# Fitting a helical minibinder to PemK

The site on the growth inhibitor PemK, from an unclassified Desulfovibrio, posed a problem of mixed chemistry. Hydrophobic side chains on its strands and a helix lay beside charged groups and a loop rich in polar atoms. Covering greasy surface is generally rewarding, but stripping water from a polar group has a cost unless a new partner takes its place. A 65-residue minibinder had to manage both with side chains projecting from its helices.

The target sequence, possibly one domain of the full protein: MVTFTVGTVVTVPFPFTDQSNAKIRPAIVLSVPGSNDCILCAVTSSSRWGSDSVSIKPENFKDGQLRKQESFALPAKLLTADNKILRRIGKLREEKTKELLAATRSLF

The starting binder: HKSPYEQGLDYLRRQLRKHRGSRKAANHIEAKISLFEQLFGDLPKVSRRAVRRFLRVFRRDLAAQ

Predicted starting complex, target first:
């Protein structure tokens, strides 16, 4: 059983279709796995998403990093993925994780 | 008398039992239960609308399995 925690930052191949077109993308774990699947929040370097995004900067990491000085988590872009295809990059600090969960909750 | 949160969680748990014969579906539903609890479990109250919207997305995603 592969386990991640809520707030873990991972890479995921996406889209989960023809492997020849899949790209490796960052995402943030939002569900605590008790199974082989988890729910991810997509991450992008594009700022065009505006107020529907959550800013992620180096100071927001408990450990690890992304390449860009600023990235954006997209609470409206949730994915379900098999844990086996994920690779850990790092972990967000608790305050940023709570901010992301609140933003995600507000969409319902 | 059950709150909207409790009703939503009960529904998801029933879906998990219904699909226990499919490991893929069961794994997906368990992840959705975990998300539901992460989003709503610490709130003093959760609106019926928020639960309904979550369940609508859940049913869509399960059907796309």
């Amino acid at each position: 059983m592969v386990t991640f925690t809520v707030g873990t930052v991972v890479t995921v191949p996406f889209p989960f279709t023809d492997q020849s077109n899949a790209k490796i993308r960052p995402a943030i774990v939002l569900s605590v796995p008790g199974s082989n699947d988890c729910i991810l929040c997509a991450v992008t370097s594009s700022s065009r998403w505006g107020s529907d995004s959550v800013s992620i900067k180096p100071e927001n990491f408990k450990d690890g990093q992304l390449r860009k000085q600023e990235s954006f988590a997209l609470p409206a872009k949730l994915l379900t993925a098999d844990n086996k295809i994920l690779r850990r990059i790092g972990k967000l600090r608790e305050e940023k994780t709570k901010e992301l969960l609140a933003a995600t909750r507000s969409l319902f | 008398h059950k709150s909207p949160y409790e009703q939503g969680l009960d529904y998801l748990r029933r879906q998990l039992r219904k699909h226990r014969g499919s490991r893929k579906a069961a794994n997906h539903i368990e992840a959705k239960i975990s998300l539901f609890e992460q989003l709503f479990g610490d709130l003093p109250k959760v609106s019926r609308r928020a639960v309904r919207r979550f369940l609508r997305v859940f049913r869509r995603d399960l059907a796309a399995q």

Each candidate was made from the best design so far, the baseline, and compared with it. All structures and outcomes here were computed rather than measured, so even the plausible ones remain unverified.

## Around the target's terminal helix, and the binder behind it

Replacing phenylalanine 40 with leucine, in the binder's second helix, was computed to be strongly unfavorable. Phe40 had rested against the target's Arg105 and Phe108, whereas the leucine candidate could not be placed reliably on the target at all. An aromatic ring offers a broad face to both an arginine and another ring, and the smaller leucine probably could not fill that role. Phe40 stayed.

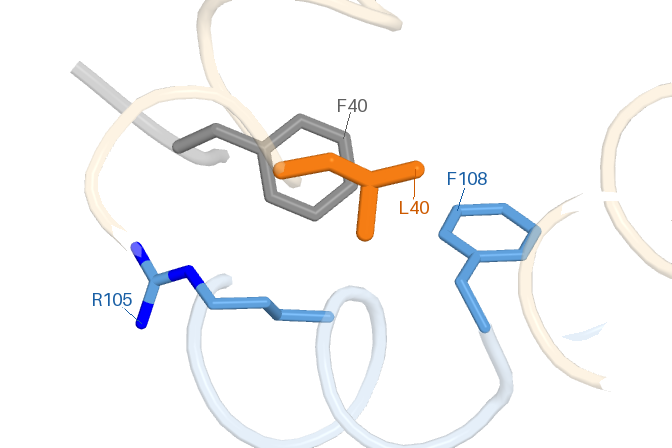
Phenylalanine 40 to leucine, with the old side chain in gray, the new one in orange, and the target's Arg105 and Phe108 in blue. Only one of the repeated predictions is pictured each time, with dashes for its possible hydrogen bonds; the text follows the consensus of the predictions, so the two can differ.

Glutamine 15 to glutamate, in the first helix, was predicted to be beneficial and entered the baseline. Neither side chain kept up a contact with the target, but hydrogen bonds appeared elsewhere, from the binder's His28 to the target's Thr80 and from the binder's Glu30 to the target's Ser35. The added negative charge may have shifted how the binder settled, though the link was indirect.

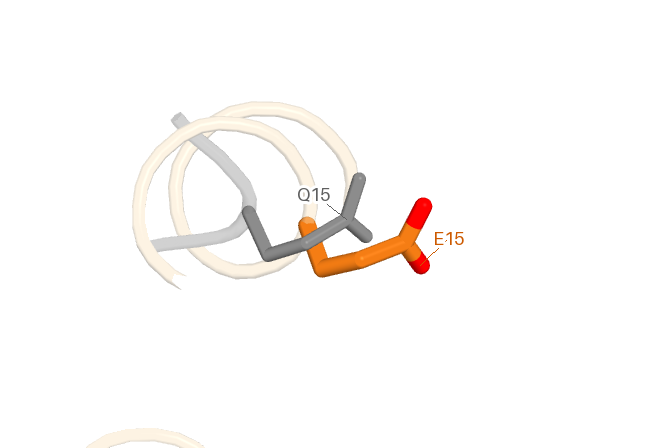
Glutamine 15 to glutamate, with no target residue near enough to be drawn.

With arginine 53 changed to glutamine in the third helix, predicted affinity was lower, so arginine was retained. Arg53 had touched the target's Phe108 and donated a hydrogen bond to the backbone of its Leu107. Glutamine kept only the ring contact, and the binder's Ser34 also lost touch with the target's Pro33. The shorter, neutral amide may have been a poorer partner for Phe108 and the end of the target's helix.

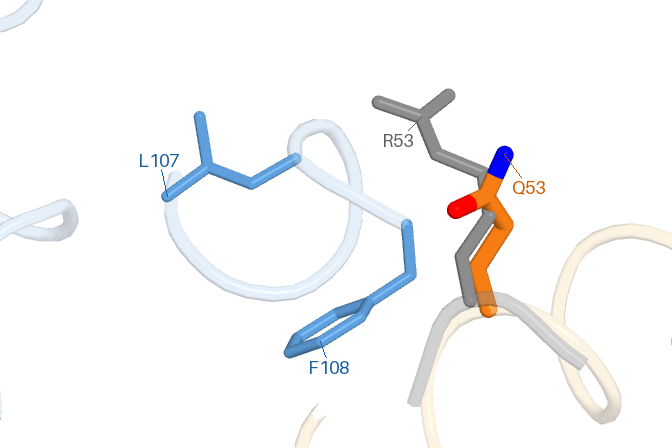
Arginine 53 to glutamine, beside the target's Leu107 and Phe108.

## The second helix across the loop and strands

A candidate combining alanine 31 to lysine with serine 34 to glutamine scored far below the baseline and was discarded. Both original residues sat in the second helix, close against the target. Ala31 met the target's Pro33, Asp37 and Ile39 and made a backbone hydrogen bond to Ser31, while the binder's Ser34 touched Pro33 and hydrogen-bonded to the backbone of Val32. With the longer side chains, no dependable bound arrangement emerged. Crowding was a likely cause, although neither replacement was tested alone.

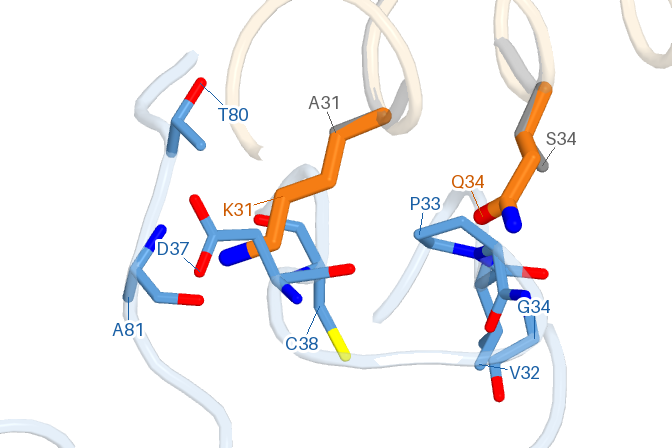
Alanine 31 to lysine and serine 34 to glutamine, laid onto the earlier design's pose near target residues including Val32, Pro33, Asp37 and Cys38.

Histidine 28 to arginine, a turn earlier in the helix, was predicted to bind more weakly and was set aside. His28 had formed a hydrogen bond with the target's Thr80, while arginine only grazed Asp37. In this baseline, the longer side chain apparently found little to make up for the lost contact.

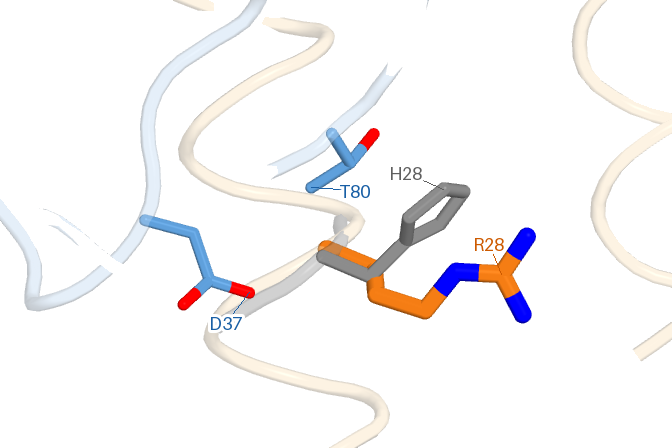
Histidine 28 to arginine, with the target's Asp37 and Thr80.

Changing leucine 35 to isoleucine, in the middle of this helix, was predicted to be highly deleterious. Leu35 had lain against Ile39 on a target strand, and the modelled complex became uncertain without it. The two side chains are isomers, but isoleucine branches right beside the backbone and favors helices less. The result suggested that shape mattered here beyond simple greasiness, and leucine was kept.

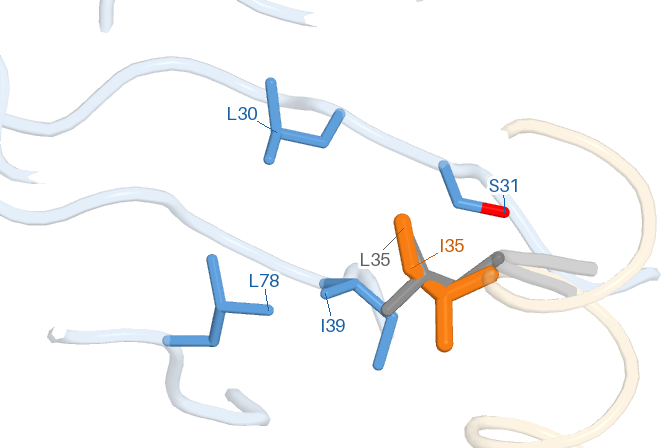
Leucine 35 to isoleucine, among the target's Leu30, Ser31, Ile39 and Leu78.

Lysine 32 to tryptophan, also in the second helix, was predicted to bind more tightly and was carried forward. Both side chains contacted the target's Ile39, so the partner was unchanged. A broad, rigid indole probably covered this hydrophobic strand residue better than a flexible chain with a charged tip.

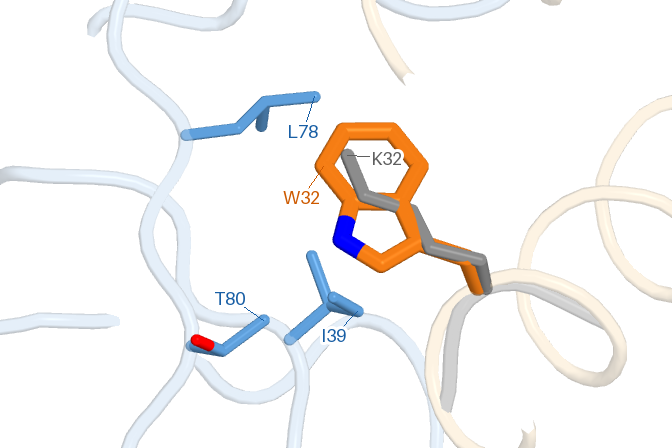
Lysine 32 to tryptophan, near the target's Ile39, Leu78 and Thr80.

Histidine 28 to arginine together with glutamine 38 to isoleucine, on the same helix, scored above the baseline, and both were adopted. His28 now merely touched the target's Thr80, as did the arginine that replaced it. Gln38 had contacted the target's Val6 and Leu101, whereas Ile38 met Ser31, Val32 and Leu101. The binder's Ser34 lost its contact with the target's Pro33.

Isoleucine plausibly suited those largely nonpolar neighbors better than an amide did. However, Arg28 had been unfavorable alone only before Trp32 arrived, and it sat differently this time, so the gain could be assigned only to the pair.

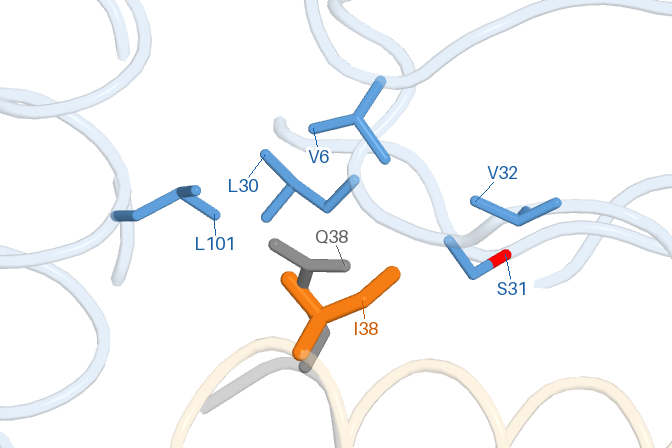
Glutamine 38 to isoleucine, with the target's Val6, Leu30, Ser31, Val32 and Leu101.

## The rim and outer surface

Arginine 60 to alanine, in the third helix, was predicted to be neutral and was not kept. Neither residue had a lasting partner on the target, which probably explained why a long, charged side chain could be removed with so little effect.

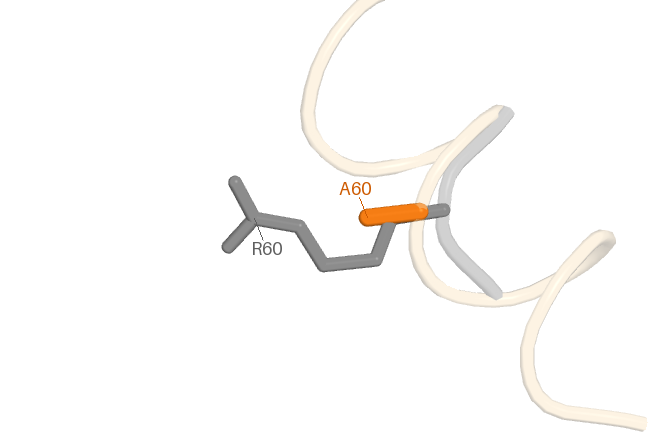
Arginine 60 to alanine, with no target residue within drawing range.

Lysine 24 to arginine, early in the second helix, left predicted affinity about the same. The replacement preserved the positive charge, and neither side chain engaged the target consistently. The baseline kept its lysine.

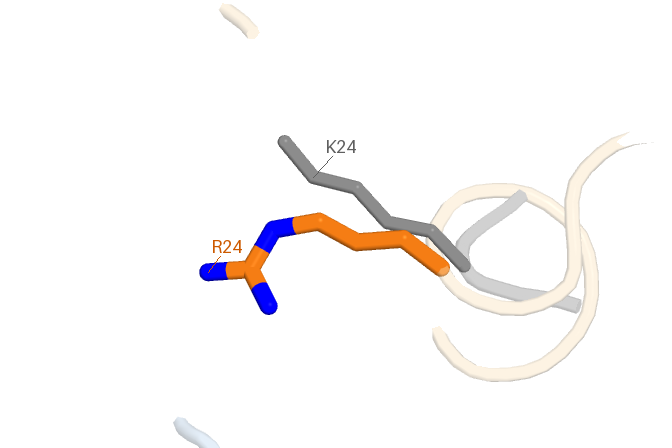
Lysine 24 to arginine, with no target residue close enough to show.

Glutamate 30 to lysine, further along that helix, scored level with the baseline and was not adopted. Both residues touched Ser35 in the target's loop. Tolerance of a full charge reversal suggested that this contact depended little on charge.

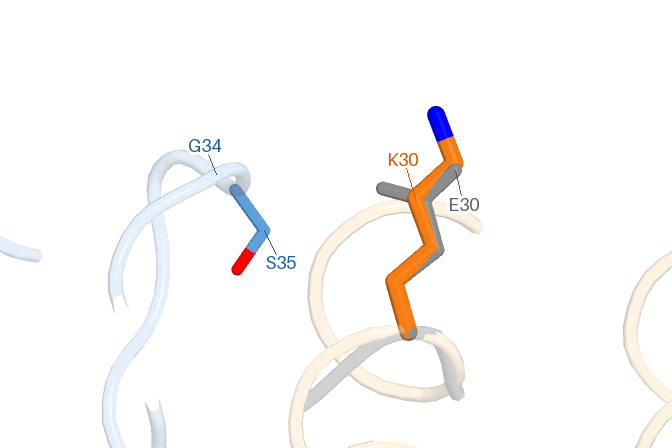
Glutamate 30 to lysine, next to the target's Gly34 and Ser35.

Pairing proline 4 to alanine in the first helix with arginine 60 to alanine in the third was computed to be neither favorable nor unfavorable. Neither position held a steady contact with the target before or after, and any effect of freeing the backbone from proline's ring did not show in the outcome. Both original residues remained.

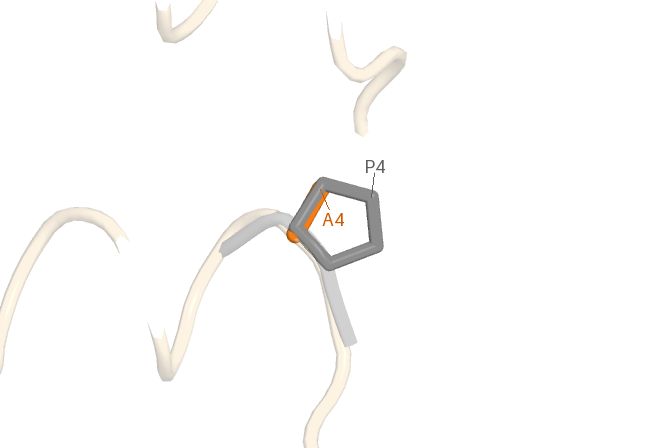
Proline 4 to alanine, too far from the target for any of its residues to appear.

## The third helix and its neighbors on the second

Arginine 53 to histidine was predicted to be neutral, leaving arginine in place. In this baseline Arg53 contacted only the target's Phe108. Histidine kept that contact and added a hydrogen bond to the backbone of the target's Leu107, with no evident gain. The hydrogen bond alone therefore seemed a poor explanation for the earlier glutamine result. Perhaps the flat groups of arginine and histidine both suited Phe108 better than a small amide.

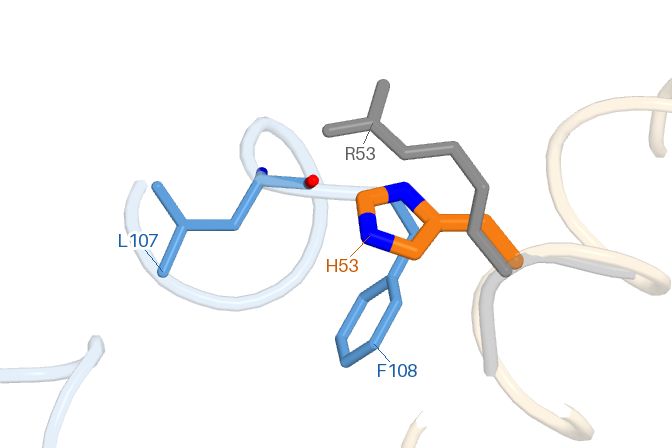
Arginine 53 to histidine, beside the target's Leu107 and Phe108.

The candidate carrying leucine 35 to methionine and phenylalanine 54 to leucine was predicted to bind much more weakly and was dropped. On the second helix, Met35 retained leucine's contacts with the target's Leu30 and Ile39 and added Ser31. On the third, Leu54 still reached the target's Phe108, as Phe54 had.

Elsewhere, the binder's Ala31 and Val57 lost the target's Cys38 and Phe108, respectively, while its Ser34 regained Pro33. These shifts hinted at a change in how the helices were seated, but either replacement could have been responsible.

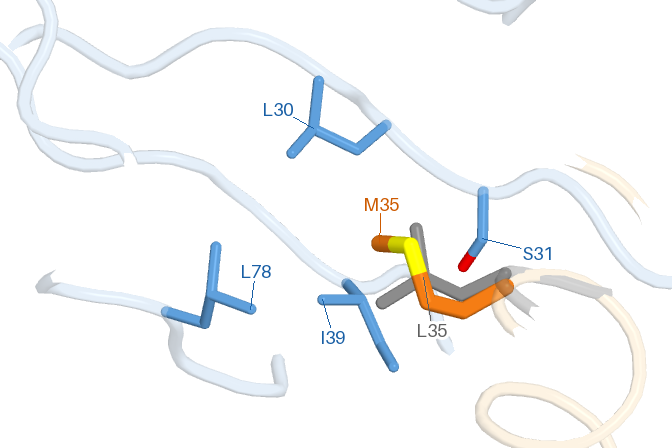
Leucine 35 to methionine, among the target's Leu30, Ser31, Ile39 and Leu78.

Alanine 50 to valine, in the third helix, made no appreciable difference to predicted affinity, and alanine stayed. Each touched the target's Phe108. There seemed to be room for a little more bulk on this side of the ring, but no reward for it.

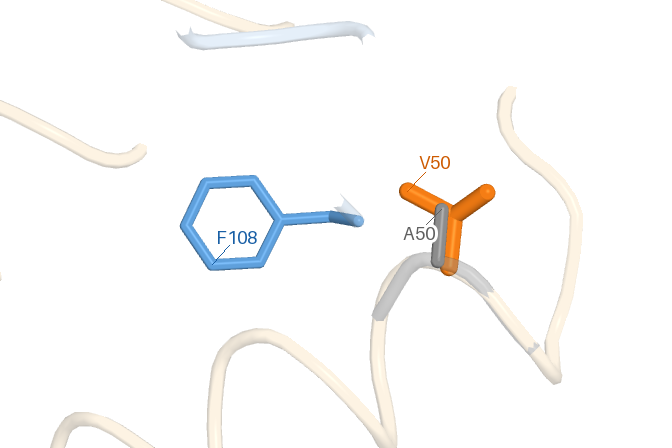
Alanine 50 to valine, with the target's Phe108.

Isoleucine 38 to arginine, combined with phenylalanine 54 to leucine, was computed to be strongly unfavorable, and neither was retained. Arg38 kept the target's Leu101 but exchanged Ser31 and Val32 for Val6, bringing a charge toward hydrophobic side chains. Leu54 maintained contact with the target's Phe108, yet the binder's Val57 again lost it, and Ser34 again picked up the target's Pro33. Both candidates containing Leu54 thus fared badly in similar ways. That cast suspicion on the loss of the ring, though no candidate isolated it.

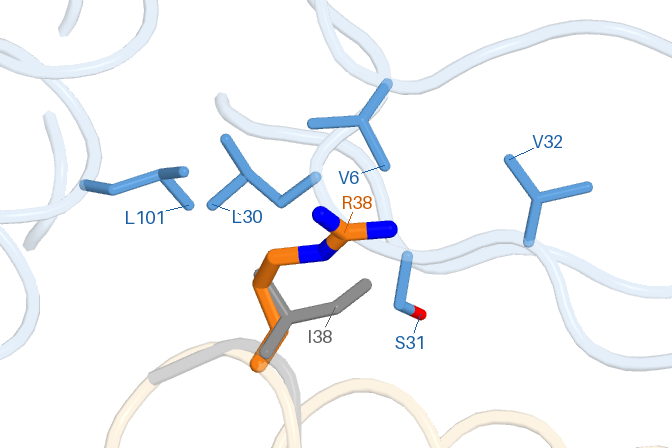
Isoleucine 38 to arginine, with the target's Val6, Leu30, Ser31, Val32 and Leu101.

## The whole interface

The best design carried glutamine 15 to glutamate, histidine 28 to arginine, lysine 32 to tryptophan and glutamine 38 to isoleucine. It scored far above the starting binder, and its interface was predicted with confidence.

Its sequence: HKSPYEQGLDYLRRELRKHRGSRKAANRIEAWISLFEILFGDLPKVSRRAVRRFLRVFRRDLAAQ

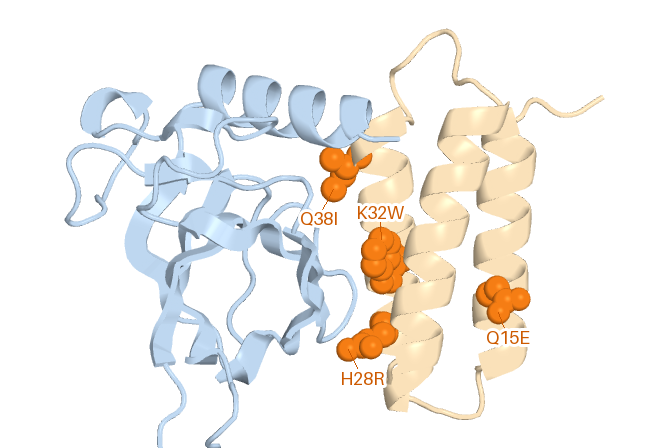
The final complex, with the target in pale blue, the binder in pale orange, and side chains that differ from the start as orange spheres.

The predictions favored a binder that covered two hydrophobic areas of PemK. Around the target's Ile39, Leu30 and Val32, they preferred a broad ring at binder position 32 and leucine at 35, along with isoleucine at 38 when paired with arginine at 28. Around the target's Arg105 and Phe108, they favored phenylalanine at 40, probably phenylalanine at 54, and arginine or histidine at 53. The binder's Leu39, Leu43 and Val57 completed that patch, and its Asp61 hydrogen-bonded to the target's Thr80, but these were never varied.

Against the target's loop, the predictions favored keeping the small pair of Ala31 and Ser34, with serine bonding to the target's backbone. Glutamate at 15 helped indirectly, while the other outlying replacements mattered little. The changes they advised against were enlarging 31 and 34 together, branching next to the backbone at 35, placing glutamine at 53, trading the rings around Phe108 for leucine, and possibly putting a charge at 38.